# Substitutions in a minibinder designed against CheD

The target is a probable bacterial chemoreceptor glutamine deamidase, CheD.

Target sequence: MFKTDDVLLQPGDFCFASAGTRIRTLLGSCISISMWHPRRRVGGMCHYMIPRRRRTPGVHHELSGRYADEAIELFLRELHRNNTLPHEYQVKMFGGGNQFPAFRRELDIPRQNIEIGLELLEHHGFELTATHLGGTGARHVVFDLTDGGVWMKHTGRYAADEATATAMQRAERSA

Starting binder sequence: MIEDYSDEELIKIVEEAFREMVESLIAKGLIKSLEEWSEQAKKGLWLVVTSDGELSLQPYSES

Modelled complex:
């Protein structure tokens, strides 16, 4: 009961909260979008897995954070509940690393997840302030709702990951 | 092609890839579990993105 309000976001999860919450996640091919309202200090994060749910006419589904379009709808509902508008939020986007072997590249899930997210954000009037997308490897992400900051570490082929890769190679040689 | 797969098949493929990534990170000592990051996962500099989008590299901090 008296522990820090720390939320671990699993694939397909969605969380919307206020200052005092820290949301963290681990990304491969999935995408996290963070949204933060600087004046109200509310916001949230998603962890969507694929672009869209295949529609079945006449069937109603509860919204699921597994799908990019439904994750954005979950955000829009929270924005409405808070009487806020998309342009009032500072928005960031992370993930889309290729974790699939060559024989699954025809699926192109990471790229499609990136493209649909960018398209949906533009369509609804959100404005991205930062991104870290694509490449390979895992991303550790921590979103602090108190100040709207995001801490991100990537274990891929970007500059930040060179130090991690070097340390791993040195450890392997020492063993 | 993505359209050759059902939503459930795609979700399972993504879930399997995620699980394999977590297992690999654990085997390499980069995390202890999904819930608990190792000292090595925290090592080095993290990209810090402020609310308004400014970037810096800093050692990980929980303040």
């Amino acid at each position: 009961m008296f522990k820090t309000d720390d939320v671990l976001l699993q694939p397909g999860d969605f969380c919307f909260a206020s200052a005092g919450t820290r949301i963290r996640t681990l990304l491969g091919s999935c995408i996290s979008i963070s949204m933060w309202h600087p004046r109200r200090r509310v916001g949230g994060m998603c962890h969507y897995m694929i672009p869209r749910r295949r529609r079945t006419p006449g069937v109603h589904h509860e919204l699921s954070g597994r799908y990019a379009d439904e994750a954005i709808e979950l955000f829009l509902r929270e924005l409405h509940r808070n009487n806020t508008l998309p342009h009032e939020y500072q928005v960031k986007m992370f993930g889309g690393g290729n974790q699939f072997p060559a024989f699954r590249r025809e699926l192109d899930i990471p790229r499609q997840n990136i493209e649909i997210g960018l398209e949906l954000l533009e369509h609804h009037g959100f404005e991205l302030t930062a991104t870290h997308l694509g490449g390979t490897g895992a991303r550790h992400v921590v979103f602090d709702l108190t100040d709207g900051g995001v801490w991100m570490k990537h274990t891929g082929r970007y500059a930040a990951d060179e130090a991690t890769a070097t340390a791993m190679q040195r450890a392997e040689r020492s063993a | 092609m993505i359209e050759d797969y059902s939503d459930e098949e795609l979700i399972k493929i993504v879930e399997e890839a995620f699980r394999e990534m977590v297992e690999s990170l654990i085997a390499k000592g980069l995390i202890k579990s999904l819930e608990e990051w190792s000292e090595q996962a925290k090592k080095g500099l993290w990209l810090v993105v402020t609310s308004d989008g400014e970037l810096s590299l800093q050692p990980y901090s929980e303040s």

All structures and binding effects here are computed, and would need confirming by experiment.

## Round 1: I11A + L34K + E35Y

Binder Ile11, in the first helix, rests against target Met49, Ile50 and Arg66. In a binder loop, Leu34 touches target Gln10 and Leu26, while Glu35 touches target Leu8 and makes a backbone hydrogen bond to Arg24.

Predicted binding is essentially unchanged, and the starting design is kept. Ala11 only grazes its neighbours, while Lys34 and Tyr35 both meet target Gln10. These positions seem tolerant, though gains could mask losses.

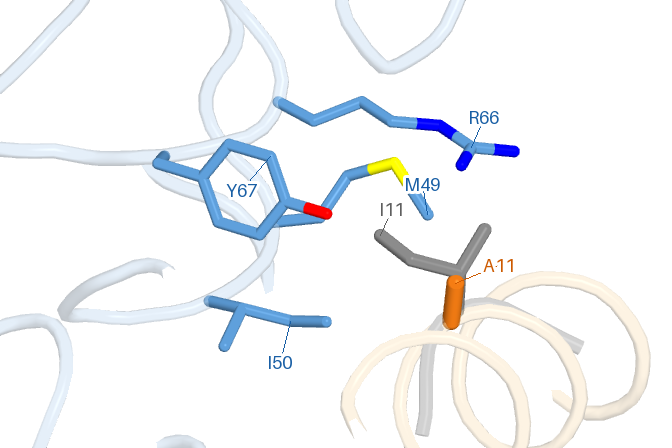
I11A beside target Met49, Ile50, Arg66 and Tyr67, with the old side chain gray, the new one orange and target residues blue. Throughout, dashed lines are the polar contacts of just the one model drawn; the description keeps to bonds found in a majority of the models.

## Round 2: L10Y + I13E + S51T

In the binder's first helix, Leu10 contacts target Ile50, and Ile13 contacts target Phe100, Arg104 and Leu107. Binder loop residue Ser51 lies against target Trp36 and Gly148 and hydrogen-bonds to Gln90 and Lys92.

Predicted binding is much weaker. No reliable pose emerges, so contacts cannot explain why. Placing a charge against target Phe100 and Leu107 is one plausible cost.

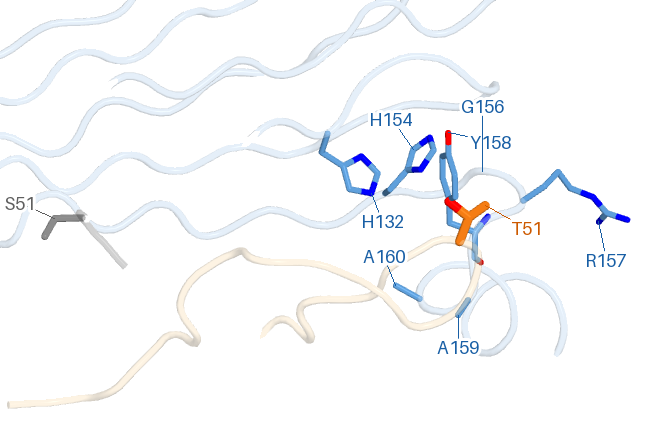
S51T, superposed on the earlier design, with target His132, His154 and residues 156–160.

## Round 3: Q40N + S51A

Gln40, in the binder's second helix, has no lasting target contact. Binder Ser51 hydrogen-bonds to target Gln90 beside Trp36.

The pair strengthens predicted binding and is carried forward. Asn40 brushes target Lys153. Ala51 gives up the Gln90 bond but keeps the other contacts, so a small nonpolar group may suit this spot, though neither substitution is tested alone.

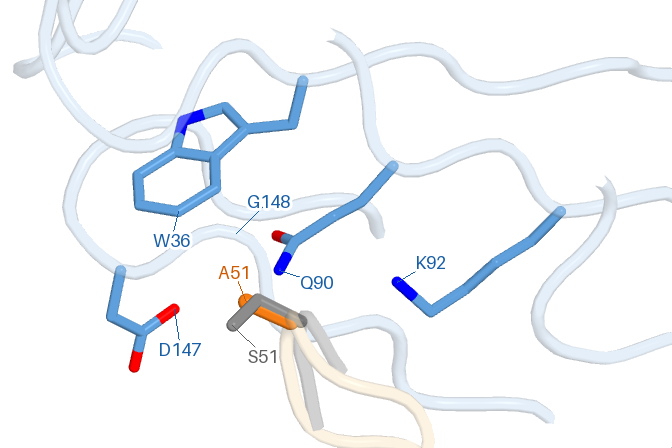
S51A with target Trp36, Gln90, Lys92, Asp147 and Gly148.

## Round 4: Y5A + L47A

Binder loop residue Tyr5 covers target Leu107 and makes a backbone hydrogen bond to Arg54. Leu47, in the binder's first strand, lies against target Met152 and pairs with its backbone.

Predicted binding is much weaker than for the best design so far. Ala5 leaves the target, while Ala47 keeps both interactions. Removing two large side chains probably reduces nonpolar burial.

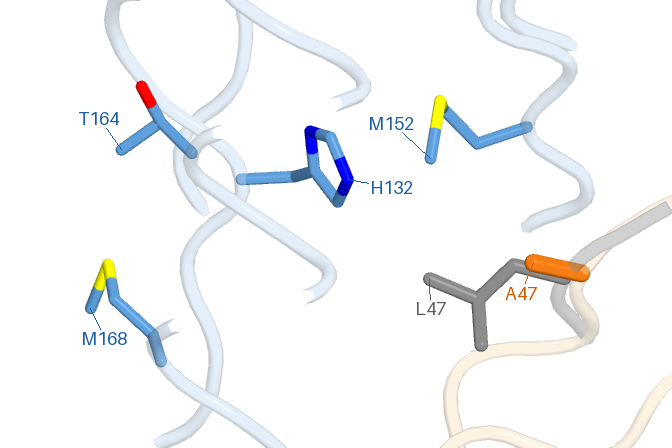
L47A with target His132, Met152, Thr164 and Met168.

## Round 5: N40V + V48Y + E62K

Binder Asn40 brushes target Lys153, strand residue Val48 contacts target Trp151, and Glu62, in the binder's tail, grazes target Arg22.

Predicted binding is stronger, making this the best design so far. Val40 settles against target His140. Tyr48 spreads across target Gly149, Val150 and Trp151 and hydrogen-bonds to Asp147. These additions may outweigh the like charges of binder Lys62 and target Arg22.

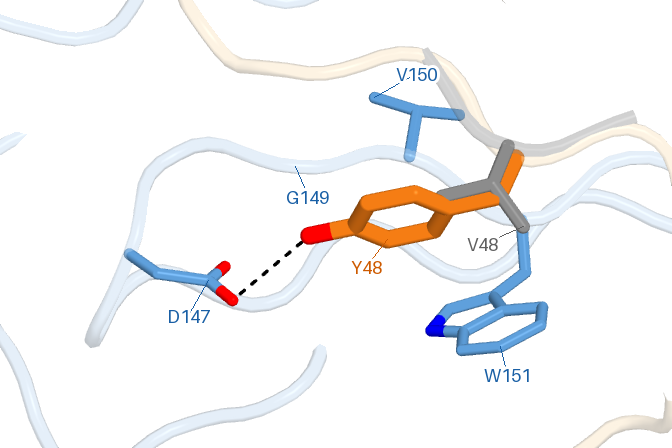
V48Y with target Asp147, Gly149, Val150 and Trp151.

## Round 6: E15L + L25A + L47S

On the binder's first helix, Glu15 touches target Met49, and Leu25 touches target Leu26 and Ala138. Binder Leu47 lies against target Met152.

Predicted binding weakens sharply. Leu15 adds target Pro11 and Ser47 stays paired, but Ala25 loses contact, and binder Val40 and Tyr48 lose their links to target His140 and Asp147. Reduced hydrophobic coverage is a likely cause.

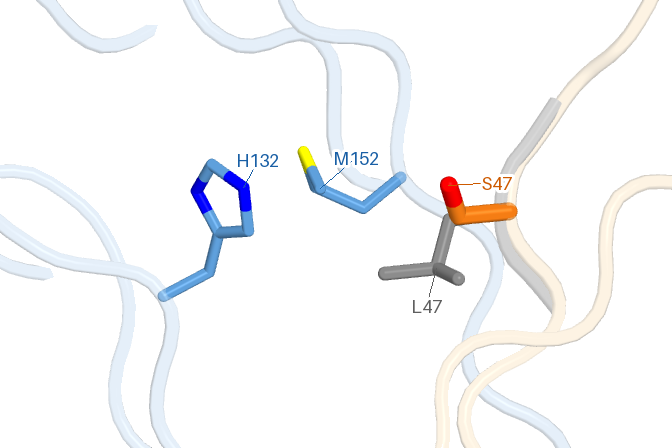
L47S with target His132 and Met152.

## Round 7: I11V + W46I + Y60V

Binder Ile11 contacts target Met49, Ile50 and Arg66. Binder strand residue Trp46 spans target His140, Trp151, Met152 and Lys153. In the binder's tail, Tyr60 covers target Val142 and Trp151 and hydrogen-bonds to Arg22.

The result is far weaker predicted binding. Val11 loses target Ile50, Ile46 retains only Trp151 and Met152, and Val60 disengages. Because Ala11 is tolerated in round 1, the missing aromatic rings are the likelier cause.

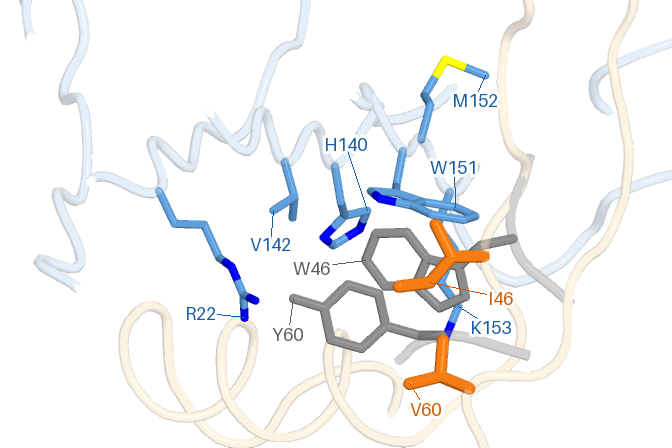
W46I + Y60V with target Arg22, His140, Val142, Trp151, Met152 and Lys153.

## Round 8: V49I + S63H

Binder strand residue Val49 touches target Lys92 and pairs with the backbone of Val150. The binder's terminal Ser63 makes no persistent contact.

Predicted binding holds about level, and neither substitution is kept. Ile49 stays paired and reaches target Phe94, while His63 skims target Arg22. Isoleucine, like valine, is β-branched and suits a strand.

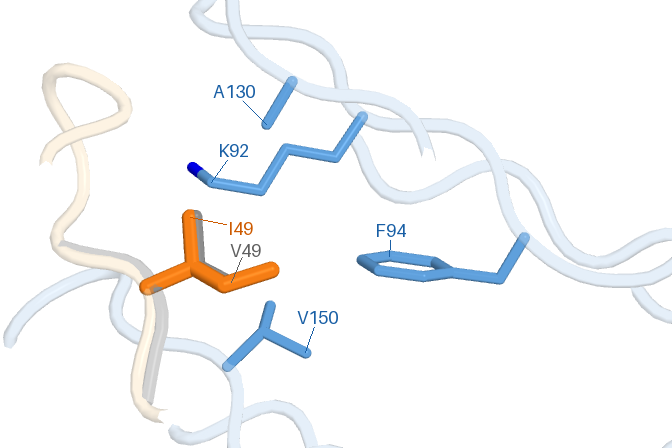
V49I with target Lys92, Phe94, Ala130 and Val150.

## Round 9: L45Y + V49A + A51R

Binder loop residue Leu45 grazes target Lys153, Val49 meets target Lys92 and Val150, and Ala51 sits against target Trp36 and Gly148.

This combination is predicted to bind much more weakly. Tyr45 stays peripheral and Ala49 stays paired, but Arg51 loses close packing and the backbone bond to target Lys92. A long, positive side chain probably fits poorly beside that lysine.

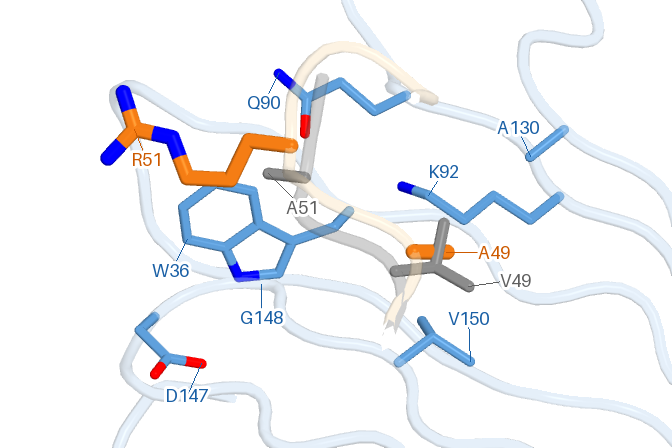
A51R + V49A with target Trp36, Gln90, Lys92, Ala130, Asp147, Gly148 and Val150.

## Round 10: V14Y + L45F

Val14, in the binder's first helix, contacts target Met49 and Ile109. Binder Leu45 lightly touches target Lys153.

Predicted binding is far weaker. Phe45 remains marginal. Tyr14 adds target Ser29, Cys30 and Ile50 and hydrogen-bonds to Asn113 and the Met49 backbone. However, binder Ile11, Ile13 and Glu15 each lose a contact, suggesting that the ring displaces the helix.

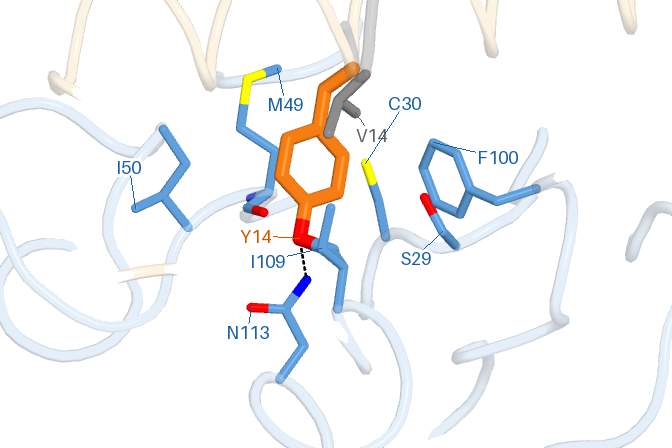
V14Y with target Ser29, Cys30, Met49, Ile50, Phe100, Ile109 and Asn113.

## Round 11: L47W + V49P

Binder Leu47 and Val49 pair with the backbones of target Met152 and Val150, respectively.

A large weakening of predicted binding follows. The pose shifts and both pairings vanish, leaving Trp47 disengaged and Pro49 against target Lys153. Proline lacks an amide hydrogen and probably disrupts the shared sheet.

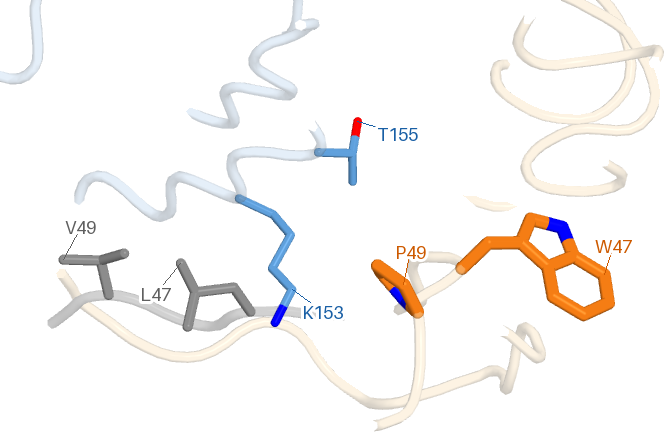
V49P + L47W, with the binders superposed, beside target Lys153 and Thr155.

## Round 12: E3Q + F18Q + Y60F

Binder loop residue Glu3 makes a backbone hydrogen bond to target Arg54, and helix residue Phe18 covers target Pro11 and Leu26. Binder Tyr60 bonds to target Arg22 while covering Val142 and Trp151.

Predicted binding is weaker. Gln3 and Phe60 lose their hydrogen bonds, although Phe60 keeps its packing. Gln18 trades packing on target Leu26 for a bond to its backbone, perhaps a poor exchange on a nonpolar patch.

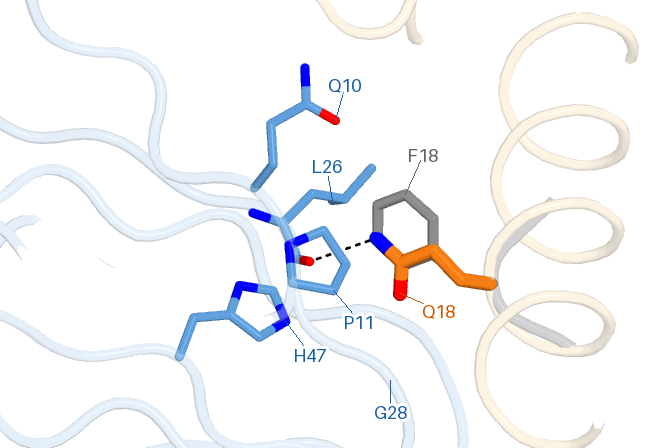
F18Q with target Gln10, Pro11, Leu26, Gly28 and His47.

## Round 13: M21R + L47Y

Met21, in the binder's first helix, lies across target Leu26, Leu27, Gly28 and Ala138. Binder Leu47 contacts target Met152.

The pair weakens predicted binding. Tyr47 stays paired, but Arg21 touches only target Gln99 and Ala138. Its charge probably suits the vacated hydrophobic surface poorly.

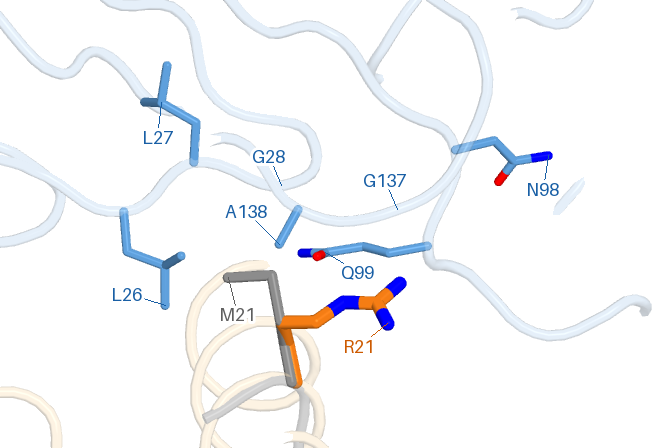
M21R with target Leu26, Leu27, Gly28, Asn98, Gln99, Gly137 and Ala138.

## Round 14: V14M + L47N

Binder Val14 sits between target Met49 and Ile109, and binder Leu47 rests on target Met152.

Binding is predicted to be weaker. Met14 adds target Ser29 and Phe100, and Asn47 adds a bond to the Met152 backbone. Binder Glu15, Glu35 and Trp37 each lose a contact, so crowding at position 14 or polarity at 47 may be responsible.

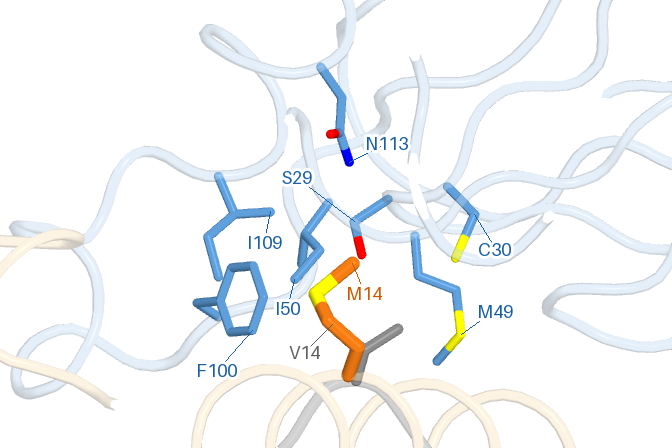
V14M with target Ser29, Cys30, Met49, Ile50, Phe100, Ile109 and Asn113.

## Round 15: I2N + E35I + W46F

Near the binder's N terminus, Ile2 touches target Gln112 and makes a backbone bond to Arg54. Binder Glu35 meets target Leu8 and Arg24, and Trp46 spans target His140 and residues 151–153.

Predicted binding becomes much weaker. Asn2 exchanges target Gln112 for a bond to the Leu107 backbone, and Ile35 loses target Leu8. Phe46, like Ile46, misses target His140, suggesting that tryptophan's reach matters.

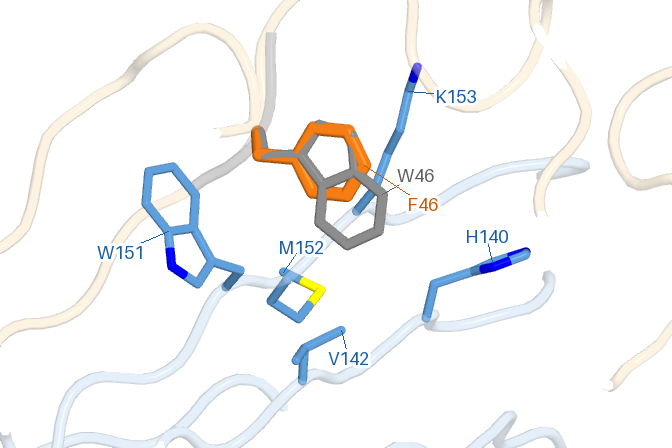
W46F with target His140, Val142, Trp151, Met152 and Lys153.

## Round 16: F18L + G53V

Binder Phe18 covers target Pro11 and Leu26. Gly53, in the binder's second strand, skims target Lys92, Thr129 and Ala130.

Here predicted binding is far weaker. Leu18 keeps only target Pro11, Val53 makes no lasting contact, and binder Leu34 and Glu35 lose target Leu8. The smaller side chain may underfill the patch, or valine may strain a backbone suited to glycine.

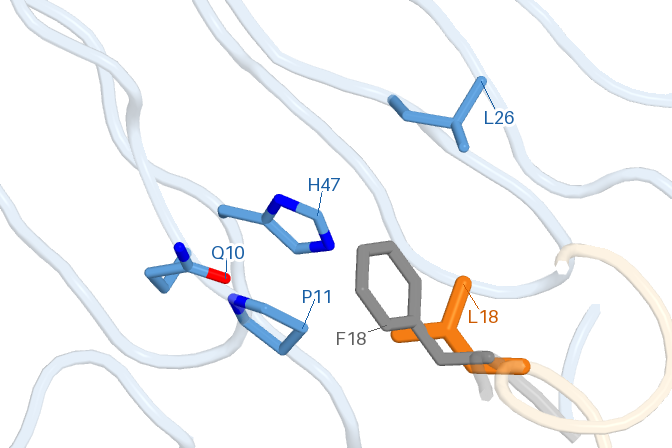
F18L with target Gln10, Pro11, Leu26 and His47.

## The final design and what CheD favors

The best design overall comes from round 5 and carries Q40V + V48Y + S51A + E62K. Its interface is confidently modelled, and its predicted binding is stronger than the starting design's.

Final binder sequence: MIEDYSDEELIKIVEEAFREMVESLIAKGLIKSLEEWSEVAKKGLWLYVTADGELSLQPYSKS

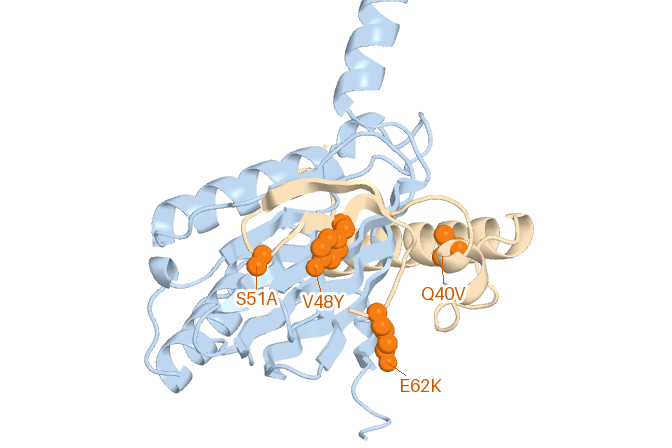
The final complex, with the target pale blue, the binder pale orange and side chains differing from the start as orange spheres.

Every round combines substitutions, so individual preferences are inferences. The predictions favor a binder strand paired through positions 47 and 49 with target Met152 and Val150, carrying tryptophan at 46, leucine at 47, tyrosine at 48 and valine or isoleucine at 49. They also favor binder Val40 against target His140, a small Ala51 beside target Trp36, and Tyr60 near target Trp151 and Arg22.

Along the binder's first helix, they favor nonpolar side chains of fitting size: Ile13 against target Phe100, compact Val14 against target Met49, and Phe18, Met21 and Leu25 around target Leu26. Binder positions 11, 34 and 63 appear more permissive. The predictions disfavor proline in the paired strand, charges on the nonpolar patches, smaller replacements for the aromatic anchors, and extra bulk at 14 or 51, even when it adds contacts, as it does at 14.